Fitting a nanobody to a DUF3788 domain-containing protein

The chemical problem at this site is how to bind a surface made largely of polar groups. The target, a DUF3788 domain-containing protein from Bacillota, presents glutamates, an aspartate and exposed loop backbone, with only scattered hydrophobic side chains. Such groups are already well served by water, so a binder must offer good partners for those it covers. The structures and effects described here come from a prediction model, not from measurement, and real binding may differ.

The target sequence was: MMVNELNQEELESIIGKKKTKLFKKLNSQIHRFYQLDELWCTGGKNWDYEYKIKSKSKSFCSFLFKENVLGFMIIFGKDERVSVEEKRLQFSKEILEKYDNASTFHDGKWVLFEINSDNLNDQFLKLLEIKRKPNVK

The starting nanobody, 117 residues long, was: DVQLVESGGGVVQPGGSLRLSCVASGYLSSKTSNGWYRQAPGKEREKVAHISFKGNTNYADSAKGRFTISRDESKNTVYLQMNSLRPEDTAAYYCRAFDATTGITYWGQGTLVTVSS

Computed backbone of the complex, before any changes:
């Protein structure tokens, strides 16, 4: 269900100031390279809110919000999973552990990361490049 | 138009308890979250407690274990139960509602809590 954009005060009330800054930093990096549609929704069973970034009606990535937790979700389709296997050496152990342990459903492999720092932001951007090439700066 | 009205503030001794109430008038969607904030003289307003529209809660470190936020949807009322009160809890306490369907934030007028002997 669609909702309005969460303002900064509400974000900070849910996940705190540090994770609000981490969300805004990664989201800003994504929008620097990708001009995609975005919308705020109520979350699924385990989340309060979801911020979806979409490429022509298809999921590109999502941010997920619940008490003290900032999630980042990428769903990999069949061809995208083949590309990940071809490029495994480009990814850290932490990325690959989350990827390998994620479940695959009818709409793809749902890989969820919990964001506690910006250390993996470059890795996340490399994963997103599998789904779509970034705009050249 | 939505209005929030706090009540239950007052003067208590250290170690005492108070229960604040915040009654909403007007329409708020089922996607409304609530919070209690406080502001002591000369300080910035700070979050004390938050409850999401799904009922999930979080608390400032200064409030954990002593304060409890709850909601009675049938009465359009949000509560803050404050136990083991300390002089540093002295502040104006404000009720907040955020309606995610509209994106609008509402604040109450505040209720004063004074903890002193």
């Amino acid at each position: 269900m669609m909702v309005n954009e969460l303002n900064q005060e509400e974000l900070e009330s849910i996940i705190g100031k540090k994770k609000t800054k981490l969300f805004k930093k990664l989201n800003s990096q994504i929008h620097r390279f990708y001009q995609l549609d975005e919308l705020w929704c109520t979350g699924g069973k385990n989340w309060d809110y979801e911020y979806k970034i979409k490429s022509k009606s298809k999921s590109f990535c999502s941010f997920l919000f619940k008490e003290n937790v900032l999630g980042f979700m990428i769903i990999f389709g069949k061809d995208e999973r083949v590309s990940v296997e071809e490029k495994r050496l480009q990814f850290s152990k932490e990325i690959l552990e989350k990827y390998d342990n994620a479940s695959t459903f009818h709409d793809g492999k749902w890989v969820l990361f919990e964001i506690n720092s910006d250390n993996l932001n470059d890795q996340f951007l490399k994963l997103l490049e599998i789904k779509r090439k970034p705009n050249v700066k | 138009d939505v209005q929030l009205v706090e009540s239950g503030g007052g003067v208590v001794q250290p170690g005492g308890s108070l229960r604040l109430s915040c009654v909403a008038s007007g329409y708020l969607s089922s996607k409304t979250s609530n919070g209690w904030y406080r502001q002591a003289p000369g300080k910035e307003r700070e979050k004390v407690a938050h409850i999401s529209f799904k009922g999930n809660t979080n608390y400032a470190d200064s409030a954990k274990g002593r304060f409890t936020i709850s909601r009675d949807e049938s009465k359009n009322t949000v509560y803050l139960q404050m136990n083991s009160l300390r002089p540093e809890d002295t502040a104006a306490y404000y009720c907040r509602a955020f309606d995610a369907t509209t994106g609008i934030t509402y604040w109450g007028q505040g209720t004063l809590v004074t903890v002193s002997s």

Numbering is sequential along each chain and follows no antibody scheme. In the starting model, the binder's CDR2 lay against the target's stretch from Thr42 to Tyr49, while CDR3 covered the target's N-terminal residues and, with help from the framework, the helix bearing Glu9, Glu10 and Ser13. Each variant was made from the running best and compared with it.

The first variant was K31T, in CDR1, and predicted affinity rose. The binder's Lys31 had rested against the target's Thr42, whereas threonine only grazed Met1, Val3, Thr42 and Tyr49. A short, uncharged side chain may suit this fairly nonpolar corner better than a lysine with no salt bridge, although such light contacts explain little. This variant became the running best.

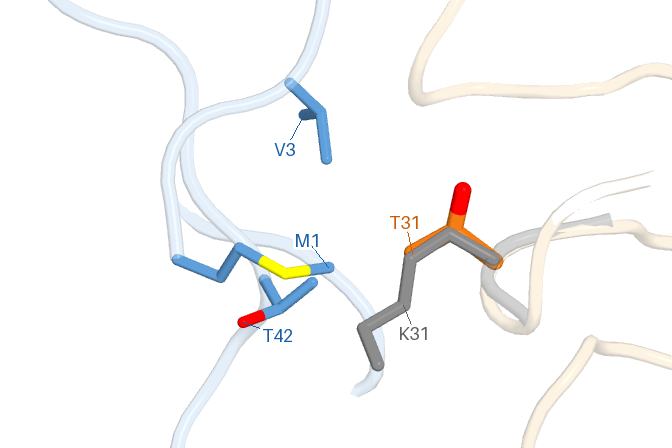
K31T beside the target's Met1, Val3 and Thr42, with the old side chain gray, the new one orange and target residues blue, as in all the close-ups. Throughout, dashed lines are the polar contacts of just the one model drawn; the text counts only contacts that most of the models share.

With S52R, in CDR2, predicted affinity fell sharply. The binder's Ser52 had hydrogen-bonded to the target's Asp48. Arginine reached elsewhere, bonding to the backbone of Ser13, lying against Ile14 and forming a salt bridge with Glu67. Meanwhile the binder's Ser33 and His50 lost their hydrogen bonds to the target's Glu10, and its Lys47 stopped packing against Ser13. The long side chain apparently found room at its neighbours' expense.

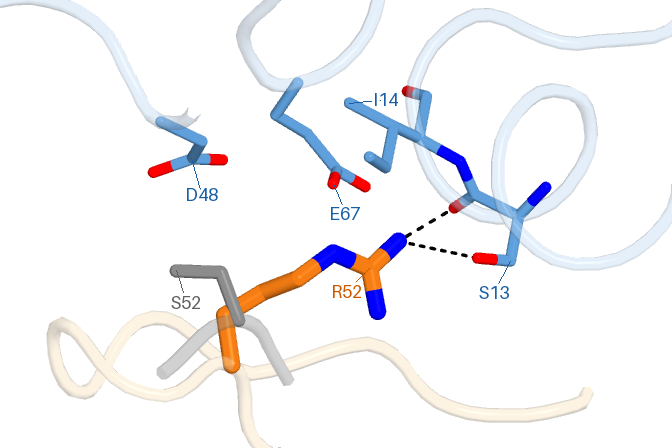
S52R with the target's Ser13, Ile14, Asp48 and Glu67.

Predicted affinity rose with N56R, also in CDR2. Asparagine had offered a hydrogen bond to the target's Asp48. Arginine formed salt bridges with Asp48 and Glu67, bonded to the backbone of Lys45 and Asn46, and lay against Asn46, Trp47, Lys66 and Glu67. Its broad guanidinium group can donate hydrogen bonds in several directions, which seems to suit a spot ringed by carboxylates and carbonyls. The binder's His50 and Asn58 gave up hydrogen bonds to the target's Glu67, and Asn58 also let go of the Ile14 backbone. The running best was now K31T/N56R.

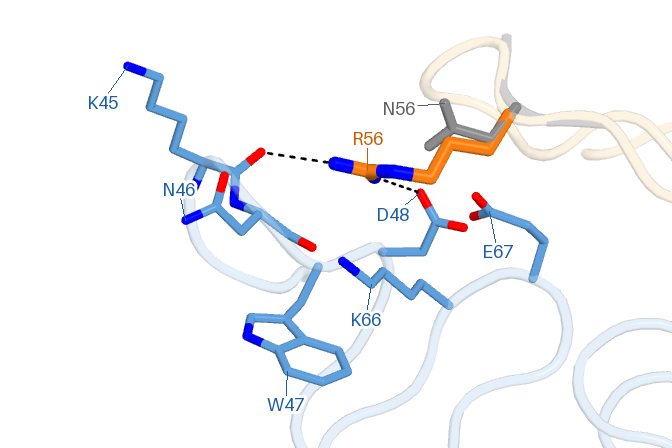
N56R among the target's Lys45, Asn46, Trp47, Asp48, Lys66 and Glu67.

T101A, in CDR3, left predicted affinity essentially unchanged. The binder's residue 101 bonded to the target's Asn4 through its backbone, which alanine did just as threonine had, so the hydroxyl probably mattered little. The running best kept its threonine.

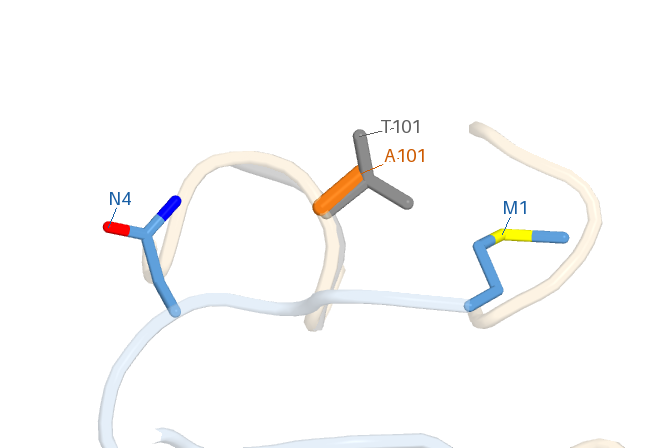
T101A near the target's Met1 and Asn4.

The CDR2 replacement N58H brought a large fall in predicted affinity. Histidine stayed against the target's Glu67 and found a hydrogen bond to Asn68, but lacked asparagine's bond to the Ser13 backbone. The binder's Arg56 lost its salt bridge with Glu67, and its Tyr37 lost a hydrogen bond to Ser13. New contacts from the binder's His50 to Ser13 and Arg56 to Asp48 did not compensate. The bulkier ring plausibly disturbed the polar network around it.

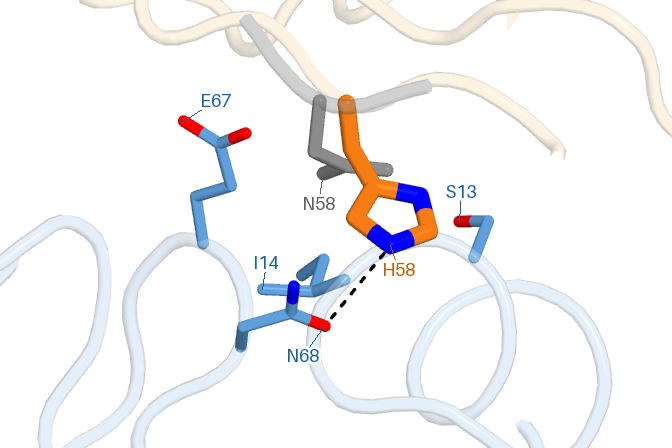
N58H with the target's Ser13, Ile14, Glu67 and Asn68.

For S52T, predicted affinity fell. Threonine kept serine's hydrogen bond to the target's Asp48 and added packing there, as did the binder's Arg56, while the binder's Asn58 gained bonds to Asn68 and the Ile14 backbone. These contacts do not account for the fall. Taken with S52R, it suggests that position 52 has little room for anything larger than serine.

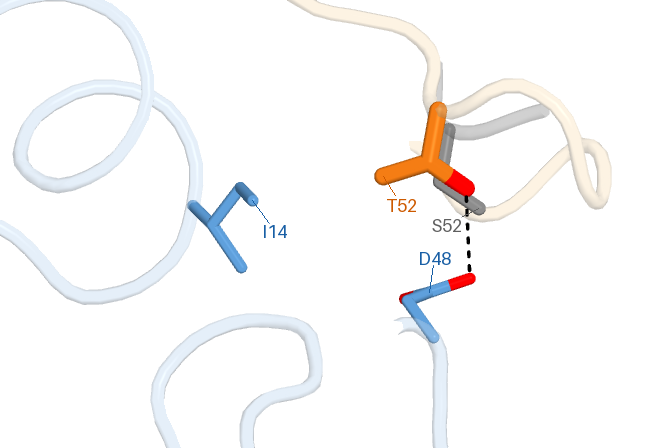
S52T beside the target's Ile14 and Asp48.

Predicted affinity fell with K54L, in CDR2. The binder's Lys54 had hydrogen-bonded to the backbone of the target's Gly43, Gly44 and Trp47 while lying against Asp48. Leucine merely brushed Gly44, Trp47 and Asp48, and the binder's Arg56 came away from Trp47. A loop's carbonyl oxygens make a good socket for an ammonium group, and a hydrocarbon side chain has nothing to donate to them.

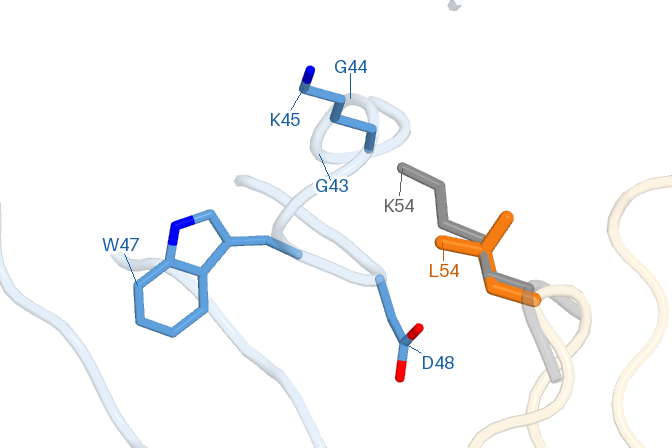
K54L at the target's Gly43, Gly44, Lys45, Trp47 and Asp48.

Next door, F53K sent predicted affinity steeply down. The binder's phenylalanine had covered the target's Thr42, Asp48 and Tyr49. Lysine still lay against Thr42 and Tyr49 and bonded to the Asp48 backbone, but a flexible, charged chain is probably a poor substitute for a flat ring there. The binder's Lys54 also lost its packing against Asp48, its Arg56 left Trp47, and its Tyr37 no longer bonded to Ser13.

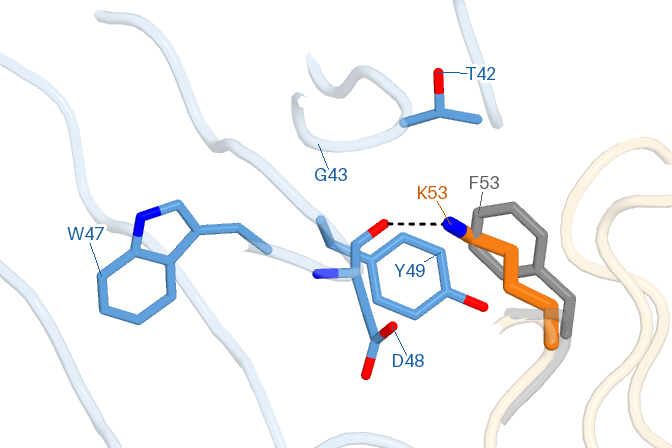
F53K with the target's Thr42, Gly43, Trp47, Asp48 and Tyr49.

R56Y produced a fall in predicted affinity. In place of arginine's salt bridges and backbone bonds, tyrosine made only glancing contact with the target's Lys45, Asp48 and Glu67. The binder's His50 picked up hydrogen bonds to Ser13 and Glu67, and its Asn58 to the Ile14 backbone, while its Tyr37 lost Ser13. A large, flat side chain was evidently not enough.

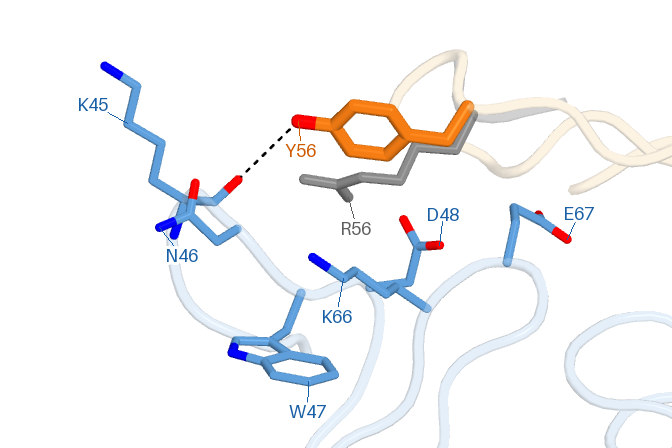
R56Y amid the target's Lys45, Asn46, Trp47, Asp48, Lys66 and Glu67.

At the base of CDR3, R96K made no appreciable difference to predicted affinity. In the running best, the binder's Arg96 lay against the target's Glu9 and formed a salt bridge with Glu10. Lysine paired with both glutamates and hydrogen-bonded to Ser13. The added polar contacts brought no evident benefit, perhaps because they cost as much in lost hydration as they returned. Arginine stayed in the running best.

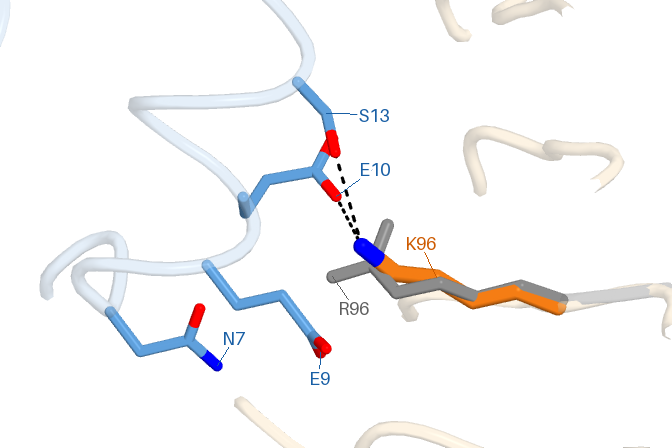
R96K near the target's Asn7, Glu9, Glu10 and Ser13.

With R56M, predicted affinity went down. Methionine is long and flexible but neutral, and of the binder arginine's contacts it retained only packing against the target's Lys66. The missing salt bridges and backbone bonds are the likely reason.

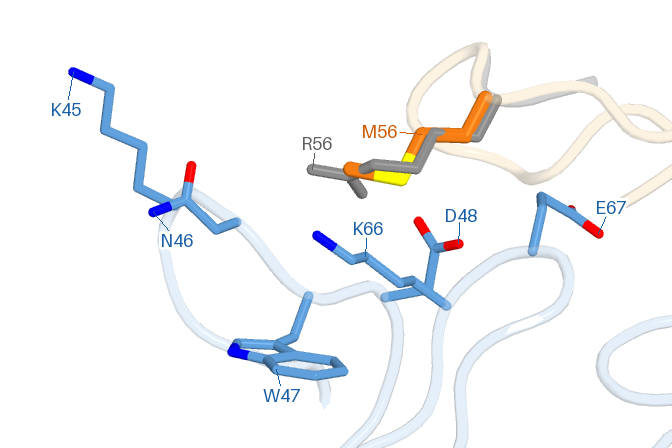
R56M with the target's Lys45, Asn46, Trp47, Asp48, Lys66 and Glu67.

Predicted affinity fell a long way with R56K. Lysine preserved the charge yet only rested against the target's Glu67, with none of arginine's salt bridges or backbone bonds, while the binder's His50 and Asn58 regained their hydrogen bonds to Glu67. Together with tyrosine and methionine, this points to the reach and geometry of the guanidinium group as what mattered. Why lysine fared worse than the neutral residues is not clear from the contacts.

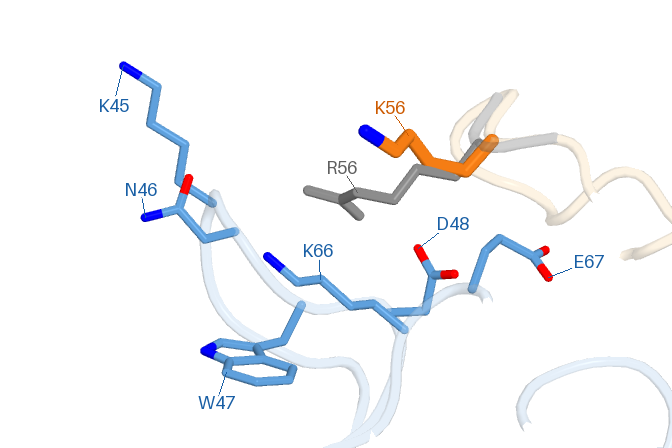
R56K among the target's Lys45, Asn46, Trp47, Asp48, Lys66 and Glu67.

F53I lowered predicted affinity. Isoleucine met the same target residues as phenylalanine, Thr42, Asp48 and Tyr49, although the binder's Arg56 again lost contact with Trp47. The fall was smaller than with lysine, suggesting that hydrophobicity helps at this position and that the ring's shape helps further.

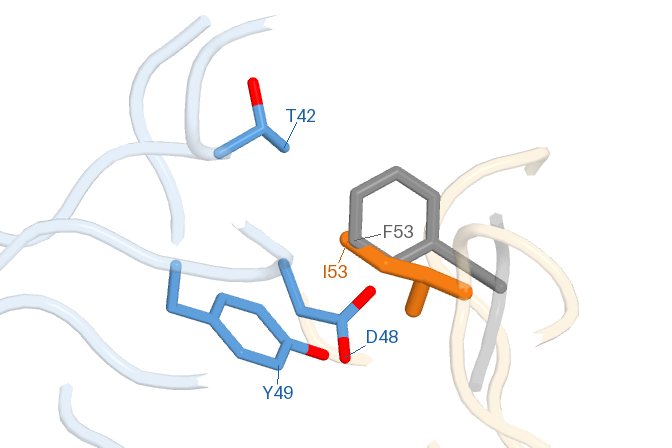
F53I against the target's Thr42, Asp48 and Tyr49.

For H50N, at the start of CDR2, predicted affinity fell. The binder's histidine had hydrogen-bonded to the target's Glu10 and packed against Ser13, but asparagine, probably too short for the job, only skimmed Ser13. The binder's Tyr37 lost its bond to Ser13 and its Arg56 left Trp47, while its Asn58 gained bonds to Asn68 and the Ile14 backbone.

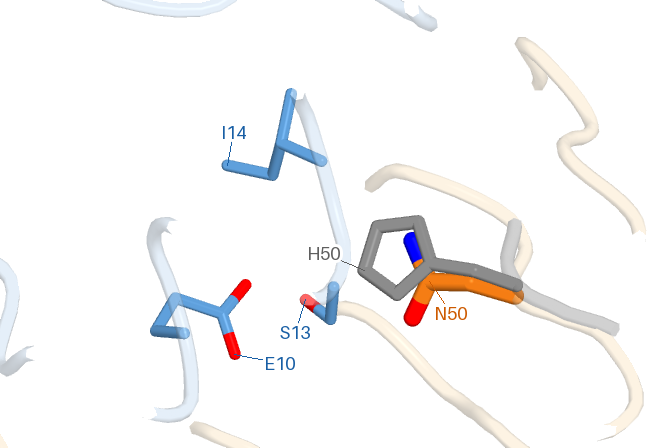
H50N beside the target's Glu10, Ser13 and Ile14.

With R96G, predicted affinity rose. Glycine made no lasting contact with the target, giving up arginine's packing against Glu9 and salt bridge with Glu10, and the binder's Phe98 gained contact with the target's Asn7. Since lysine's extra ion pairing had not helped either, a charge here may have been worth little. Removing the long side chain may have let CDR3 settle against the target, though that is only an inference. The replacement was kept.

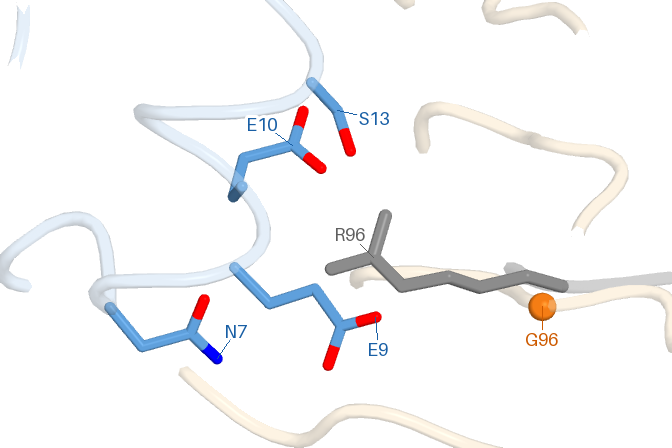
R96G with the target's Asn7, Glu9, Glu10 and Ser13.

The best design overall was therefore K31T/N56R/R96G, with a predicted affinity far above that of the starting nanobody and a confidently modelled interface.

Its sequence was: DVQLVESGGGVVQPGGSLRLSCVASGYLSSTTSNGWYRQAPGKEREKVAHISFKGRTNYADSAKGRFTISRDESKNTVYLQMNSLRPEDTAAYYCGAFDATTGITYWGQGTLVTVSS

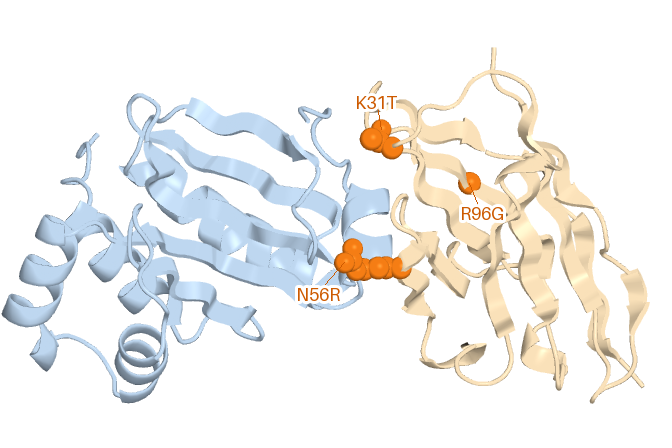
The whole final complex, with the target pale blue, the binder pale orange and the side chains that differ from the start as orange spheres.

The predictions favor a binder that grips this target through a closely fitted CDR2. They call for arginine at 56 to span the target's Asp48 and Glu67, lysine at 54 to meet the backbone of Gly43, Gly44 and Trp47, and phenylalanine's ring at 53 over Thr42 and Tyr49. Around these they favor a small serine at 52 for Asp48, histidine at 50 for Glu10 and asparagine at 58 for the Ser13 backbone. In CDR3, the binder's Phe98 and Ala100 cover the target's N-terminal region, and residue 101 works through its backbone. Those contacts at 98 and 100 were never tested by replacement, nor were the framework's contacts with Glu9 and Ser13.

The predictions argue against extra bulk at binder positions 52 and 58, against trading away the hydrogen-bond donors at 54 and 56, and against assuming that lysine can stand in for arginine. Nor do they reward positive charge everywhere on this acidic face: threonine was preferred to lysine at 31, and glycine to arginine at 96, even at the price of a salt bridge.